Mutating an antibody Fv against an EfeO-type cupredoxin-like protein

A loop methionine, followed by a histidine and another methionine, marks the site examined here on the EfeO-type cupredoxin-like domain-containing protein of Eisenbacteria bacterium. The binder is an antibody Fv. All structures and binding effects are computed rather than measured.

The target sequence, possibly one domain of the protein: MRTRKWLGYGLMAAIAVLPLVACNRTHSNQTAGGEVHVDVTDKGFEPADVIIPAAQPVTLVMTRKTDQTCAKSVEFASLQKSYPLPLNQPIRIELPASQKGVLSYECGMHMLTGRVIVQ

The starting Fv: VH: EVQLLESGGGLVQPGGSLRLSCAASGFTFSSYWMMWVRQAPGKGLEWVSSISRVGLLTFYADTVKGRFTISRDNSKNTLYLQMNSLRAEDTAVYYCARLAEVGSSAIDYWGQGTLVTVSS VL: QSALTQPASVSGSPGQSITISCTGTSSDAGGFIGVSWYQQHPGKAPKLMIYDVSKRPSGVSNRFSGSKSGNTASLTISGLQAEDEADYYCSSADSNDNFVFGTGTKVTVL

A model of the two together, with the target as the first chain:
Amino acid sequence: MRTRKWLGYGLMAAIAVLPLVACNRTHSNQTAGGEVHVDVTDKGFEPADVIIPAAQPVTLVMTRKTDQTCAKSVEFASLQKSYPLPLNQPIRIELPASQKGVLSYECGMHMLTGRVIVQ
Amino acid sequence: EVQLLESGGGLVQPGGSLRLSCAASGFTFSSYWMMWVRQAPGKGLEWVSSISRVGLLTFYADTVKGRFTISRDNSKNTLYLQMNSLRAEDTAVYYCARLAEVGSSAIDYWGQGTLVTVSS
Amino acid sequence: QSALTQPASVSGSPGQSITISCTGTSSDAGGFIGVSWYQQHPGKAPKLMIYDVSKRPSGVSNRFSGSKSGNTASLTISGLQAEDEADYYCSSADSNDNFVFGTGTKVTVL
């Protein structure tokens, strides 16, 4: 005859105190899934600063929403790369896993600067 | 001290070619956007061309597109303007110009200019 | 490229204030950002006097000031002096990344 004996209170007490991600509220939002989004508007790059984690690849998705901007193209001088930003077309920029620091990008004539802050 | 020194100007016949150079010193050349600006005798300033810090973005006035090519060699601290199919209306003093590093479209330093004369 | 409109000349007496206007067209409205002003004496290269509408570079007299309202930027020279006699150009970038100068203004000190 079977007797079932539960001694089930083992070890549910484990571990679950993970301090979750401490985002810096003064910087732009990160999105789950390794993408961050920047729009080009009449006010410039929105957000002007994006934060990504070090050592992880991230896709920067840039979309120009206006003709009233110098940001028809951008240059990442430290990467020696540039990208056209056609109106209302998302442009995907693959950022490889990077060390901590700041990647700056700019439009022509120095009028607008954006930053990718790697923490 | 920031210095911009243009060279390569001179007299050329219509349809001819010239290459202008601008030797830069006193600053980190590769950190700046650069321009060519011209001024016909007795006339106003006219923007000709701009080039980004590492040379991946170039821009041209409509009056020179297809005829002029801006370039730079950051290892030599030198800006260039290749001018082809020259016309009488290209006669001007050509200035080398540095765009300010702050987020504005301001020219903070100018060379003394080099004269290009296009005449038969 | 479309030039920004400036008056051909402006004059004033020593000690007076003068104002030079710089007007973009509606077709240039998206490019009329970050207005700069340059002074040019005869036979010399231009010199930056004002950038980003109203900011002065180091070494430029506070007698020079800039402002903007709508499509019109203004350069004001207060306490006019003989050495202010020169040509003055405004500049901006347009929405196609073209750099644009104004038509130029000759300032005469009477």
């Amino acid at each position: 005859m079977r007797t079932r004996k539960w001694l089930g209170y083992g070890l549910m007490a484990a571990i679950a105190v993970l301090p979750l991600v401490a985002c810096n509220r003064t910087h732009s939002n990160q999105t789950a899934g390794g993408e961050v989004h920047v729009d080009v508007t009449d006010k410039g790059f929105e957000p002007a600063d994006v934060i990504i984690p070090a050592a992880q690849p991230v896709t920067l998705v840039m979309t120009r929403k206006t003709d009233q901007t110098c940001a028809k193209s951008v240059e990442f001088a430290s990467l020696q790369k540039s990208y056209p930003l056609p109106l209302n077309q998302p442009i995907r920029i693959e950022l490889p896993a990077s060390q901590k620091g700041v990647l700056s990008y700019e439009c022509g004539m120095h009028m607008l600067t954006g930053r990718v802050i790697v923490q | 001290e920031v210095q911009l020194l243009e060279s390569g100007g001179g007299l050329v016949q219509p349809g001819g070619s010239l290459r202008l150079s601008c030797a830069a010193s006193g600053f980190t050349f590769s950190s700046y956007w650069m321009m060519w600006v011209r001024q016909a005798p007795g006339k106003g300033l006219e923007w000709v061309s701009s080039i980004s810090r590492v040379g991946l973005l170039t821009f041209y006035a409509d009056t020179v597109k297809g005829r002029f090519t801006i370039s730079r060699d950051n290892s030599k601290n030198t800006l260039y303007l290749q001018m082809n199919s020259l016309r009488a209306e290209d006669t001007a003093v050509y200035y080398c110009a540095r765009l300010a590093e702050v987020g504005s479209s301001a020219i903070d330093y100018w060379g003394q200019g080099t004269l290009v004369t296009v005449s038969s | 490229q479309s030039a920004l409109t400036q008056p051909a000349s402006v004059s004033g007496s020593p000690g007076q204030s003068i104002t030079i206007s710089c007007t973009g067209t509606s077709s240039d409205a998206g490019g009329f950002i970050g207005v700069s002003w340059y002074q040019q004496h005869p036979g010399k290269a231009p010199k930056l006097m004002i950038y980003d509408v109203s900011k002065r570079p180091s070494g430029v007299s506070n007698r020079f000031s800039g402002s903007k309202s709508g499509n019109t930027a203004s350069l004001t020279i207060s306490g006019l002096q003989a050495e202010d006699e020169a040509d003055y150009y405004c500049s901006s970038a347009d929405s196609n990344d073209n750099f644009v100068f104004g038509t130029g203004t000759k300032v005469t000190v009477l």

Numbering is sequential along each chain and follows no antibody scheme. In the starting model, heavy-chain Met35 and Leu99 and light-chain Phe99 surround that methionine, target Met109. Heavy-chain Trp33 lies against target Glu106, Gly108 and His110, while CDR-H2 covers the strand carrying target Glu75. Each step mutates the template, meaning the best design so far, and is compared with it.

Step 1. Heavy-chain Arg53His is predicted to weaken binding sharply. In the template, this CDR-H2 arginine forms a salt bridge with target Glu106, packs against Ala77 and makes a backbone hydrogen bond with Glu75. The variant yields no reliable model of the complex. Histidine is shorter and mostly uncharged, so it probably cannot replace the salt bridge. Arginine stays.

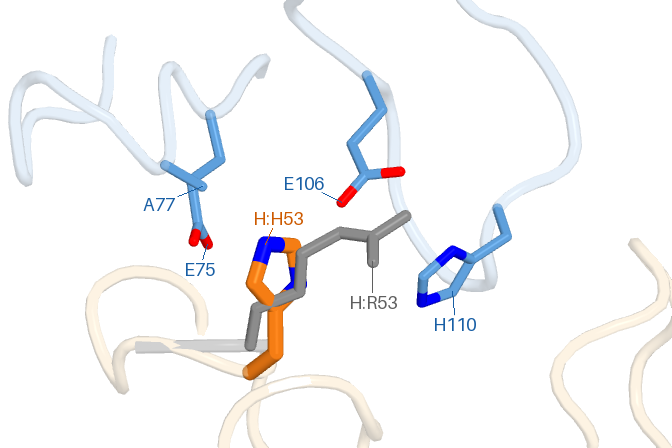
Heavy-chain Arg53His near target Glu75, Ala77, Glu106 and His110, with the old side chain gray, the new one orange and target residues blue. Only one of the repeated predictions is pictured each time, with dashes for its possible hydrogen bonds; the text goes by what most predictions agree on, which may be fewer bonds.

Step 2. With heavy-chain Leu99Ile and Glu101Asp, both in CDR-H3, modelled binding rises. Isoleucine rests on target Met109 as leucine does, and Asp101 loses the glutamate's faint touch on target His110. Elsewhere, heavy-chain Ser50 reaches target Met109, heavy-chain Leu57 trades target Ser82 for Val74, and heavy-chain Ser105 leaves target Met111. These shifts do not clearly explain the gain or assign it to either mutation. Both enter the template.

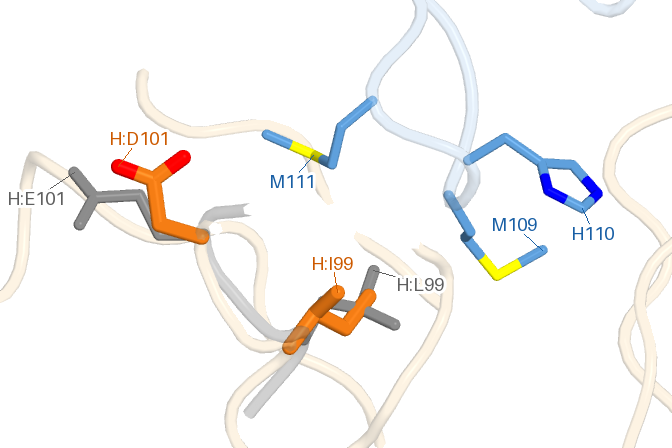
Heavy-chain Leu99Ile and Glu101Asp with target Met109, His110 and Met111.

Step 3. If heavy-chain Tyr32His is applied, binding is expected to stay about level. Neither ring makes a lasting contact with the target from this CDR-H1 position, which probably explains the tolerance. The template keeps tyrosine.

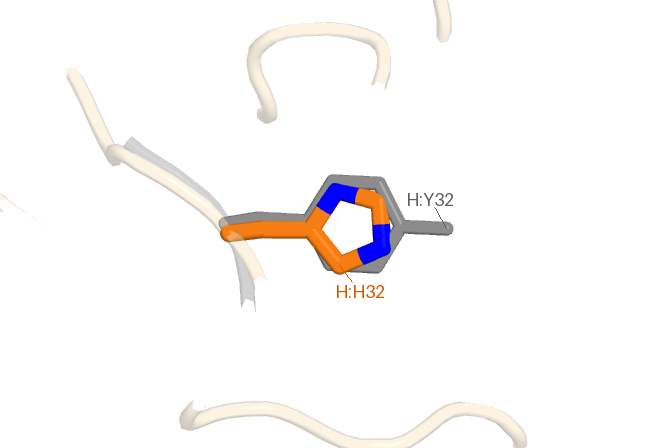
Heavy-chain Tyr32His, with no target residue near enough to show.

Step 4. Light-chain Ile33Met, in CDR-L1, is probably a neutral change according to the model. Neither hydrophobic side chain touches the target consistently in this comparison. Heavy-chain Leu57 regains target Ser82, and heavy-chain Ser105 contacts target Met111 and the Gly108 backbone, while heavy-chain Trp33 loses its packing on Gly108. The rearrangement brings no evident benefit, and isoleucine remains.

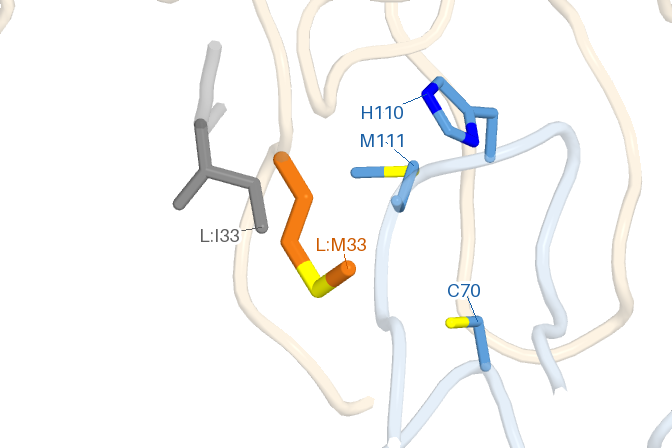
Light-chain Ile33Met with target Cys70, His110 and Met111.

Step 5. For heavy-chain Arg53Ser with light-chain Ala93Phe, predicted binding points steeply downward. No dependable pose emerges. Serine lacks the charge and reach to pair with target Glu106, while phenylalanine adds bulk at a CDR-L3 position that has no stable target contact in the template. Step 1 suggests that losing arginine could suffice, leaving the effect of phenylalanine unknown. Neither mutation is kept.

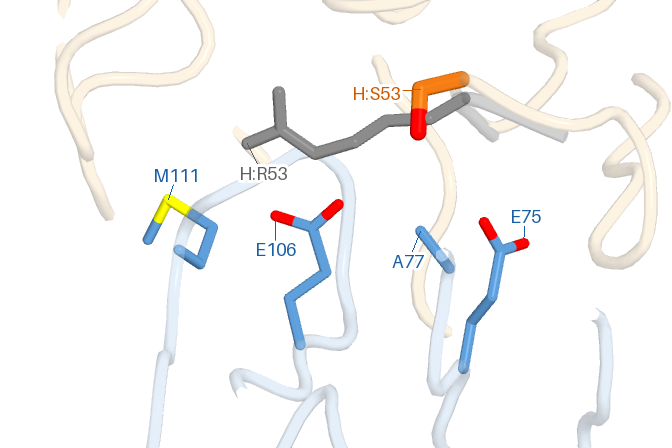
Heavy-chain Arg53Ser with target Glu75, Ala77, Glu106 and Met111.

Step 6. Light-chain Asp97Asn strengthens predicted binding. The CDR-L3 aspartate only packs against target Cys70, whereas asparagine keeps that contact and adds a hydrogen bond to the Cys70 backbone. The likely reason is that an amide can donate a hydrogen bond to a backbone carbonyl, which a charged carboxylate cannot. Heavy-chain Trp33 loses its contact with target Gly108. Asn97 joins the template.

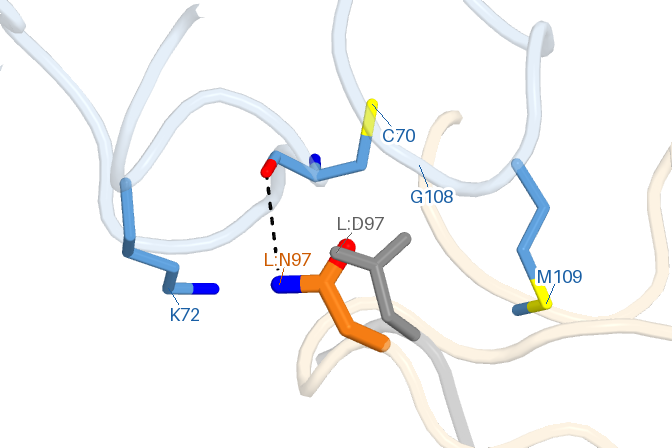
Light-chain Asp97Asn with target Cys70, Lys72, Gly108 and Met109.

Step 7. After heavy-chain Leu57Phe and light-chain Asn97Asp, modelled binding falls far below the template, and the Fv cannot be placed with confidence. Leu57 normally lies on target Val74 and Glu75, where a rigid aromatic ring may fit poorly. The other mutation removes the amide that bonds to target Cys70. Aspartate is compatible with a defined pose in earlier designs, so phenylalanine is suspect, although it is not tested alone. Both are discarded.

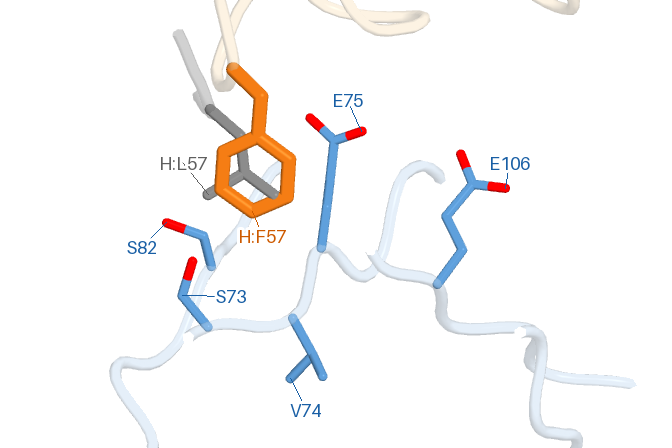
Heavy-chain Leu57Phe with target Ser73, Val74, Glu75, Ser82 and Glu106.

Step 8. If light-chain Asp94Pro and Ser95Leu are introduced into CDR-L3, binding is expected to drop greatly. In the template, Asp94 has no persistent target contact, while Ser95 packs against target Gln68 and Thr69 and makes a backbone hydrogen bond with Lys72. The variant docks differently, with Pro94 on target Leu79 and Gln80 and Leu95 grazing target Ser98. Proline may distort the loop, or leucine may crowd it off its original site. The template is unchanged.

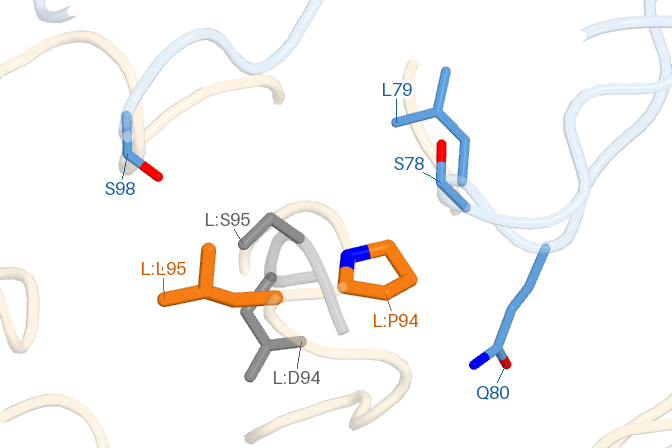
Light-chain Asp94Pro and Ser95Leu with target Ser78, Leu79, Gln80 and Ser98, the old binder overlaid on the new pose.

Step 9. Heavy-chain Ser105Pro probably makes a better binder, by prediction. The CDR-H3 serine hydrogen bonds to the backbone of target Gly108 and Met109, and proline gives up those bonds to pack against Met111. Heavy-chain Trp33 gains a backbone hydrogen bond with target His110, heavy-chain Arg53 also reaches His110, and heavy-chain Val54 meets target Gln80. The compact nonpolar ring plausibly suits methionine and steadies the loop, letting neighboring loops settle closer. Pro105 is carried forward.

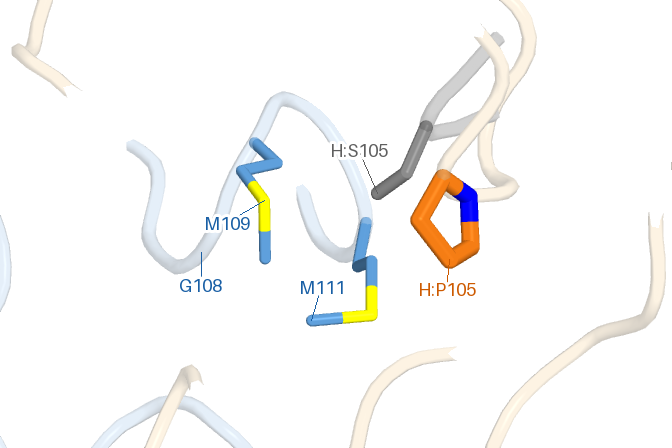
Heavy-chain Ser105Pro with target Gly108, Met109 and Met111.

Step 10. For heavy-chain Ser52Asp with light-chain Phe99Arg, the computed direction of binding is strongly downward, with no credible pose. In the template, Ser52 hydrogen bonds to target Glu75 and Phe99 packs on target Met109. Aspartate would face a like charge, and arginine would bring a charge into nonpolar packing. Either could account for the loss, and neither is retained.

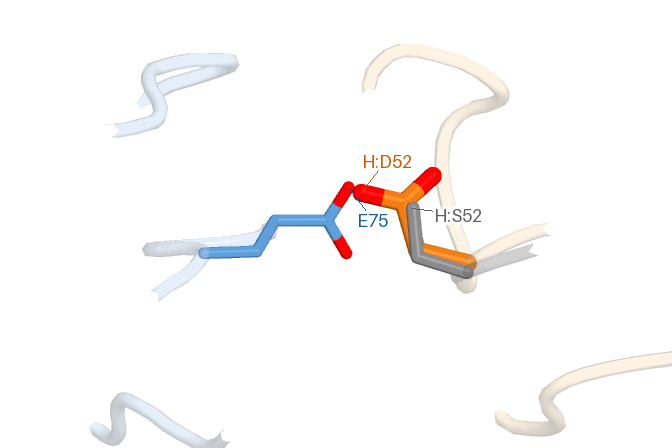
Heavy-chain Ser52Asp with target Glu75, the variant overlaid on the earlier pose.

Step 11. Heavy-chain Pro105Lys greatly weakens predicted binding. Lysine still touches target Met111 and also reaches Met109, and light-chain Asn96 gains a hydrogen bond to target Lys72. However, the heavy-chain contacts that arrive with proline, Trp33 and Arg53 on target His110 and Val54 on target Gln80, disappear. Touching Met111 thus seems insufficient, and proline's shape and rigidity probably matter. Proline stays.

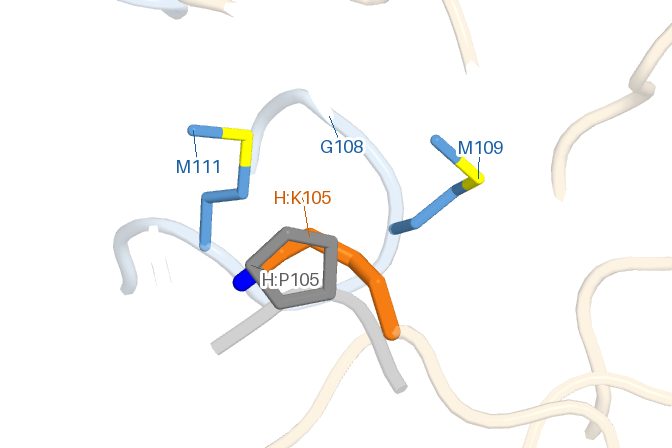
Heavy-chain Pro105Lys with target Gly108, Met109 and Met111.

Step 12. With heavy-chain Ser104Asp, modelled binding declines. This CDR-H3 serine only brushes target Met109, His110 and Met111, and aspartate brushes just Met109 and His110. Such faint contacts explain little, although an unpaired charge near the methionines may be costly. Serine is kept.

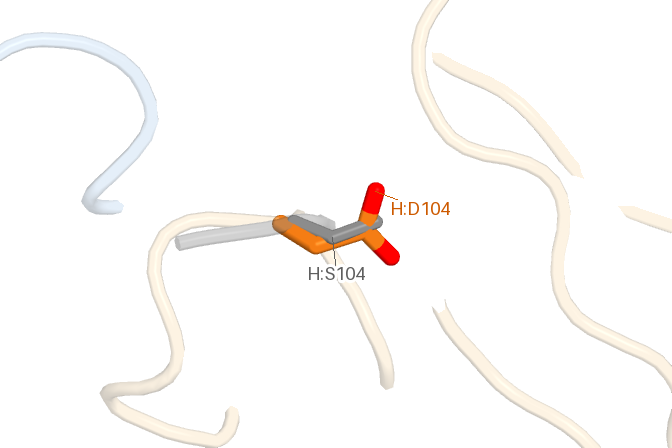
Heavy-chain Ser104Asp, the old binder overlaid on the new pose, with no target residue within drawing range.

Step 13. If heavy-chain Gly103Val and light-chain Asn97Asp are combined, binding is expected to fall sharply. Valine, like glycine, only skims target His110 and Met111. Asp97 bonds to the backbone of target Gly108 instead of Cys70, and light-chain Asn96 bonds to target Lys72. Heavy-chain Trp33 loses its bond to target His110, heavy-chain Arg53 leaves His110, and heavy-chain Leu57 leaves target Ser73. Step 6 suggests that aspartate explains part of the loss, and valine may also strain CDR-H3. Neither is adopted.

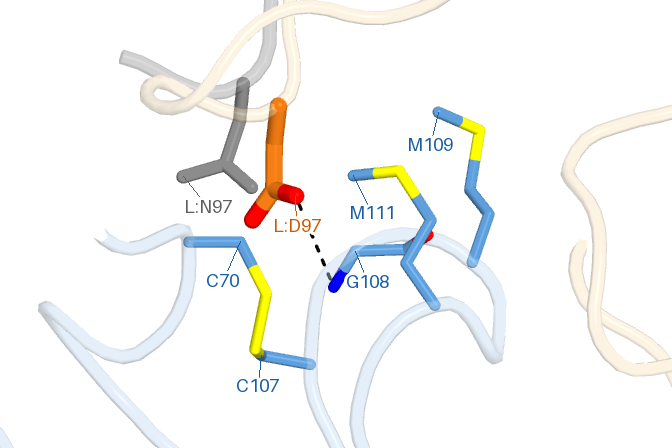
Light-chain Asn97Asp with target Cys70, Cys107, Gly108, Met109 and Met111.

Step 14. Heavy-chain Ile99Leu is probably neutral for predicted binding. Isoleucine packs on target Met109 and His110, and leucine on Met109 alone, so either aliphatic side chain appears adequate. This hints that Glu101Asp contributes the gain in step 2, although the template has changed since then. Isoleucine remains.

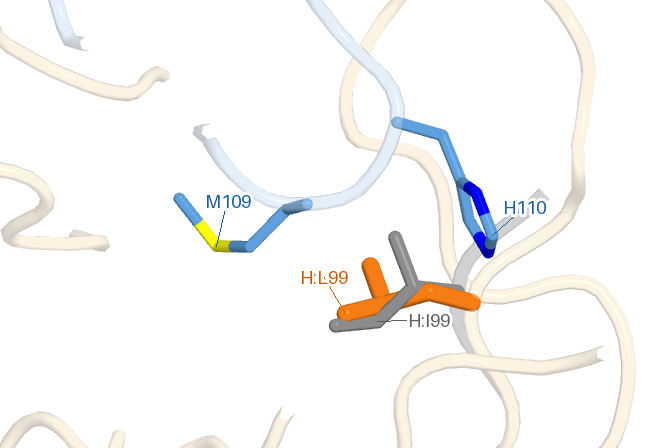
Heavy-chain Ile99Leu with target Met109 and His110.

The best design is the template from step 9, carrying heavy-chain Leu99Ile, Glu101Asp and Ser105Pro and light-chain Asp97Asn. Its interface is modelled with confidence, and its predicted binding is far better than that of the starting Fv.

The final Fv: VH: EVQLLESGGGLVQPGGSLRLSCAASGFTFSSYWMMWVRQAPGKGLEWVSSISRVGLLTFYADTVKGRFTISRDNSKNTLYLQMNSLRAEDTAVYYCARIADVGSPAIDYWGQGTLVTVSS VL: QSALTQPASVSGSPGQSITISCTGTSSDAGGFIGVSWYQQHPGKAPKLMIYDVSKRPSGVSNRFSGSKSGNTASLTISGLQAEDEADYYCSSADSNNNFVFGTGTKVTVL

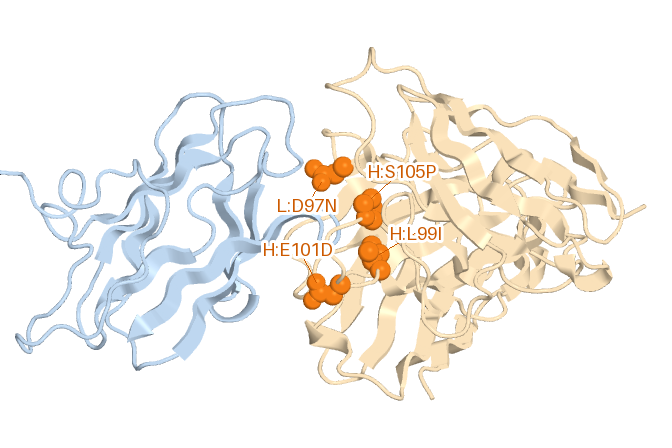
The final complex, with the target pale blue, the binder pale orange and side chains that differ from the start as orange spheres.

The predictions favor nonpolar packing around the target's methionines: isoleucine or leucine at heavy-chain 99 and phenylalanine at light-chain 99 for Met109, and proline at heavy-chain 105 for Met111. Heavy-chain Trp33, never mutated, spans target Glu106 to His110. The target's acidic residues pair with heavy-chain Arg53 at Glu106 and the small hydroxyl side chain of heavy-chain Ser52 at Glu75, with heavy-chain Leu57 packed alongside. At the target's Cys70 loop, the models prefer an amide at light-chain 97 and an undisturbed light-chain Ser95 bonded to Lys72.

The predictions disfavor histidine at heavy-chain 53, aspartate at heavy-chain 104 or light-chain 97, and lysine at heavy-chain 105. On the weaker evidence of paired mutations, they also caution against charge at heavy-chain 52 or light-chain 99, added bulk at heavy-chain 57 or 103, and reshaping light-chain 94 and 95.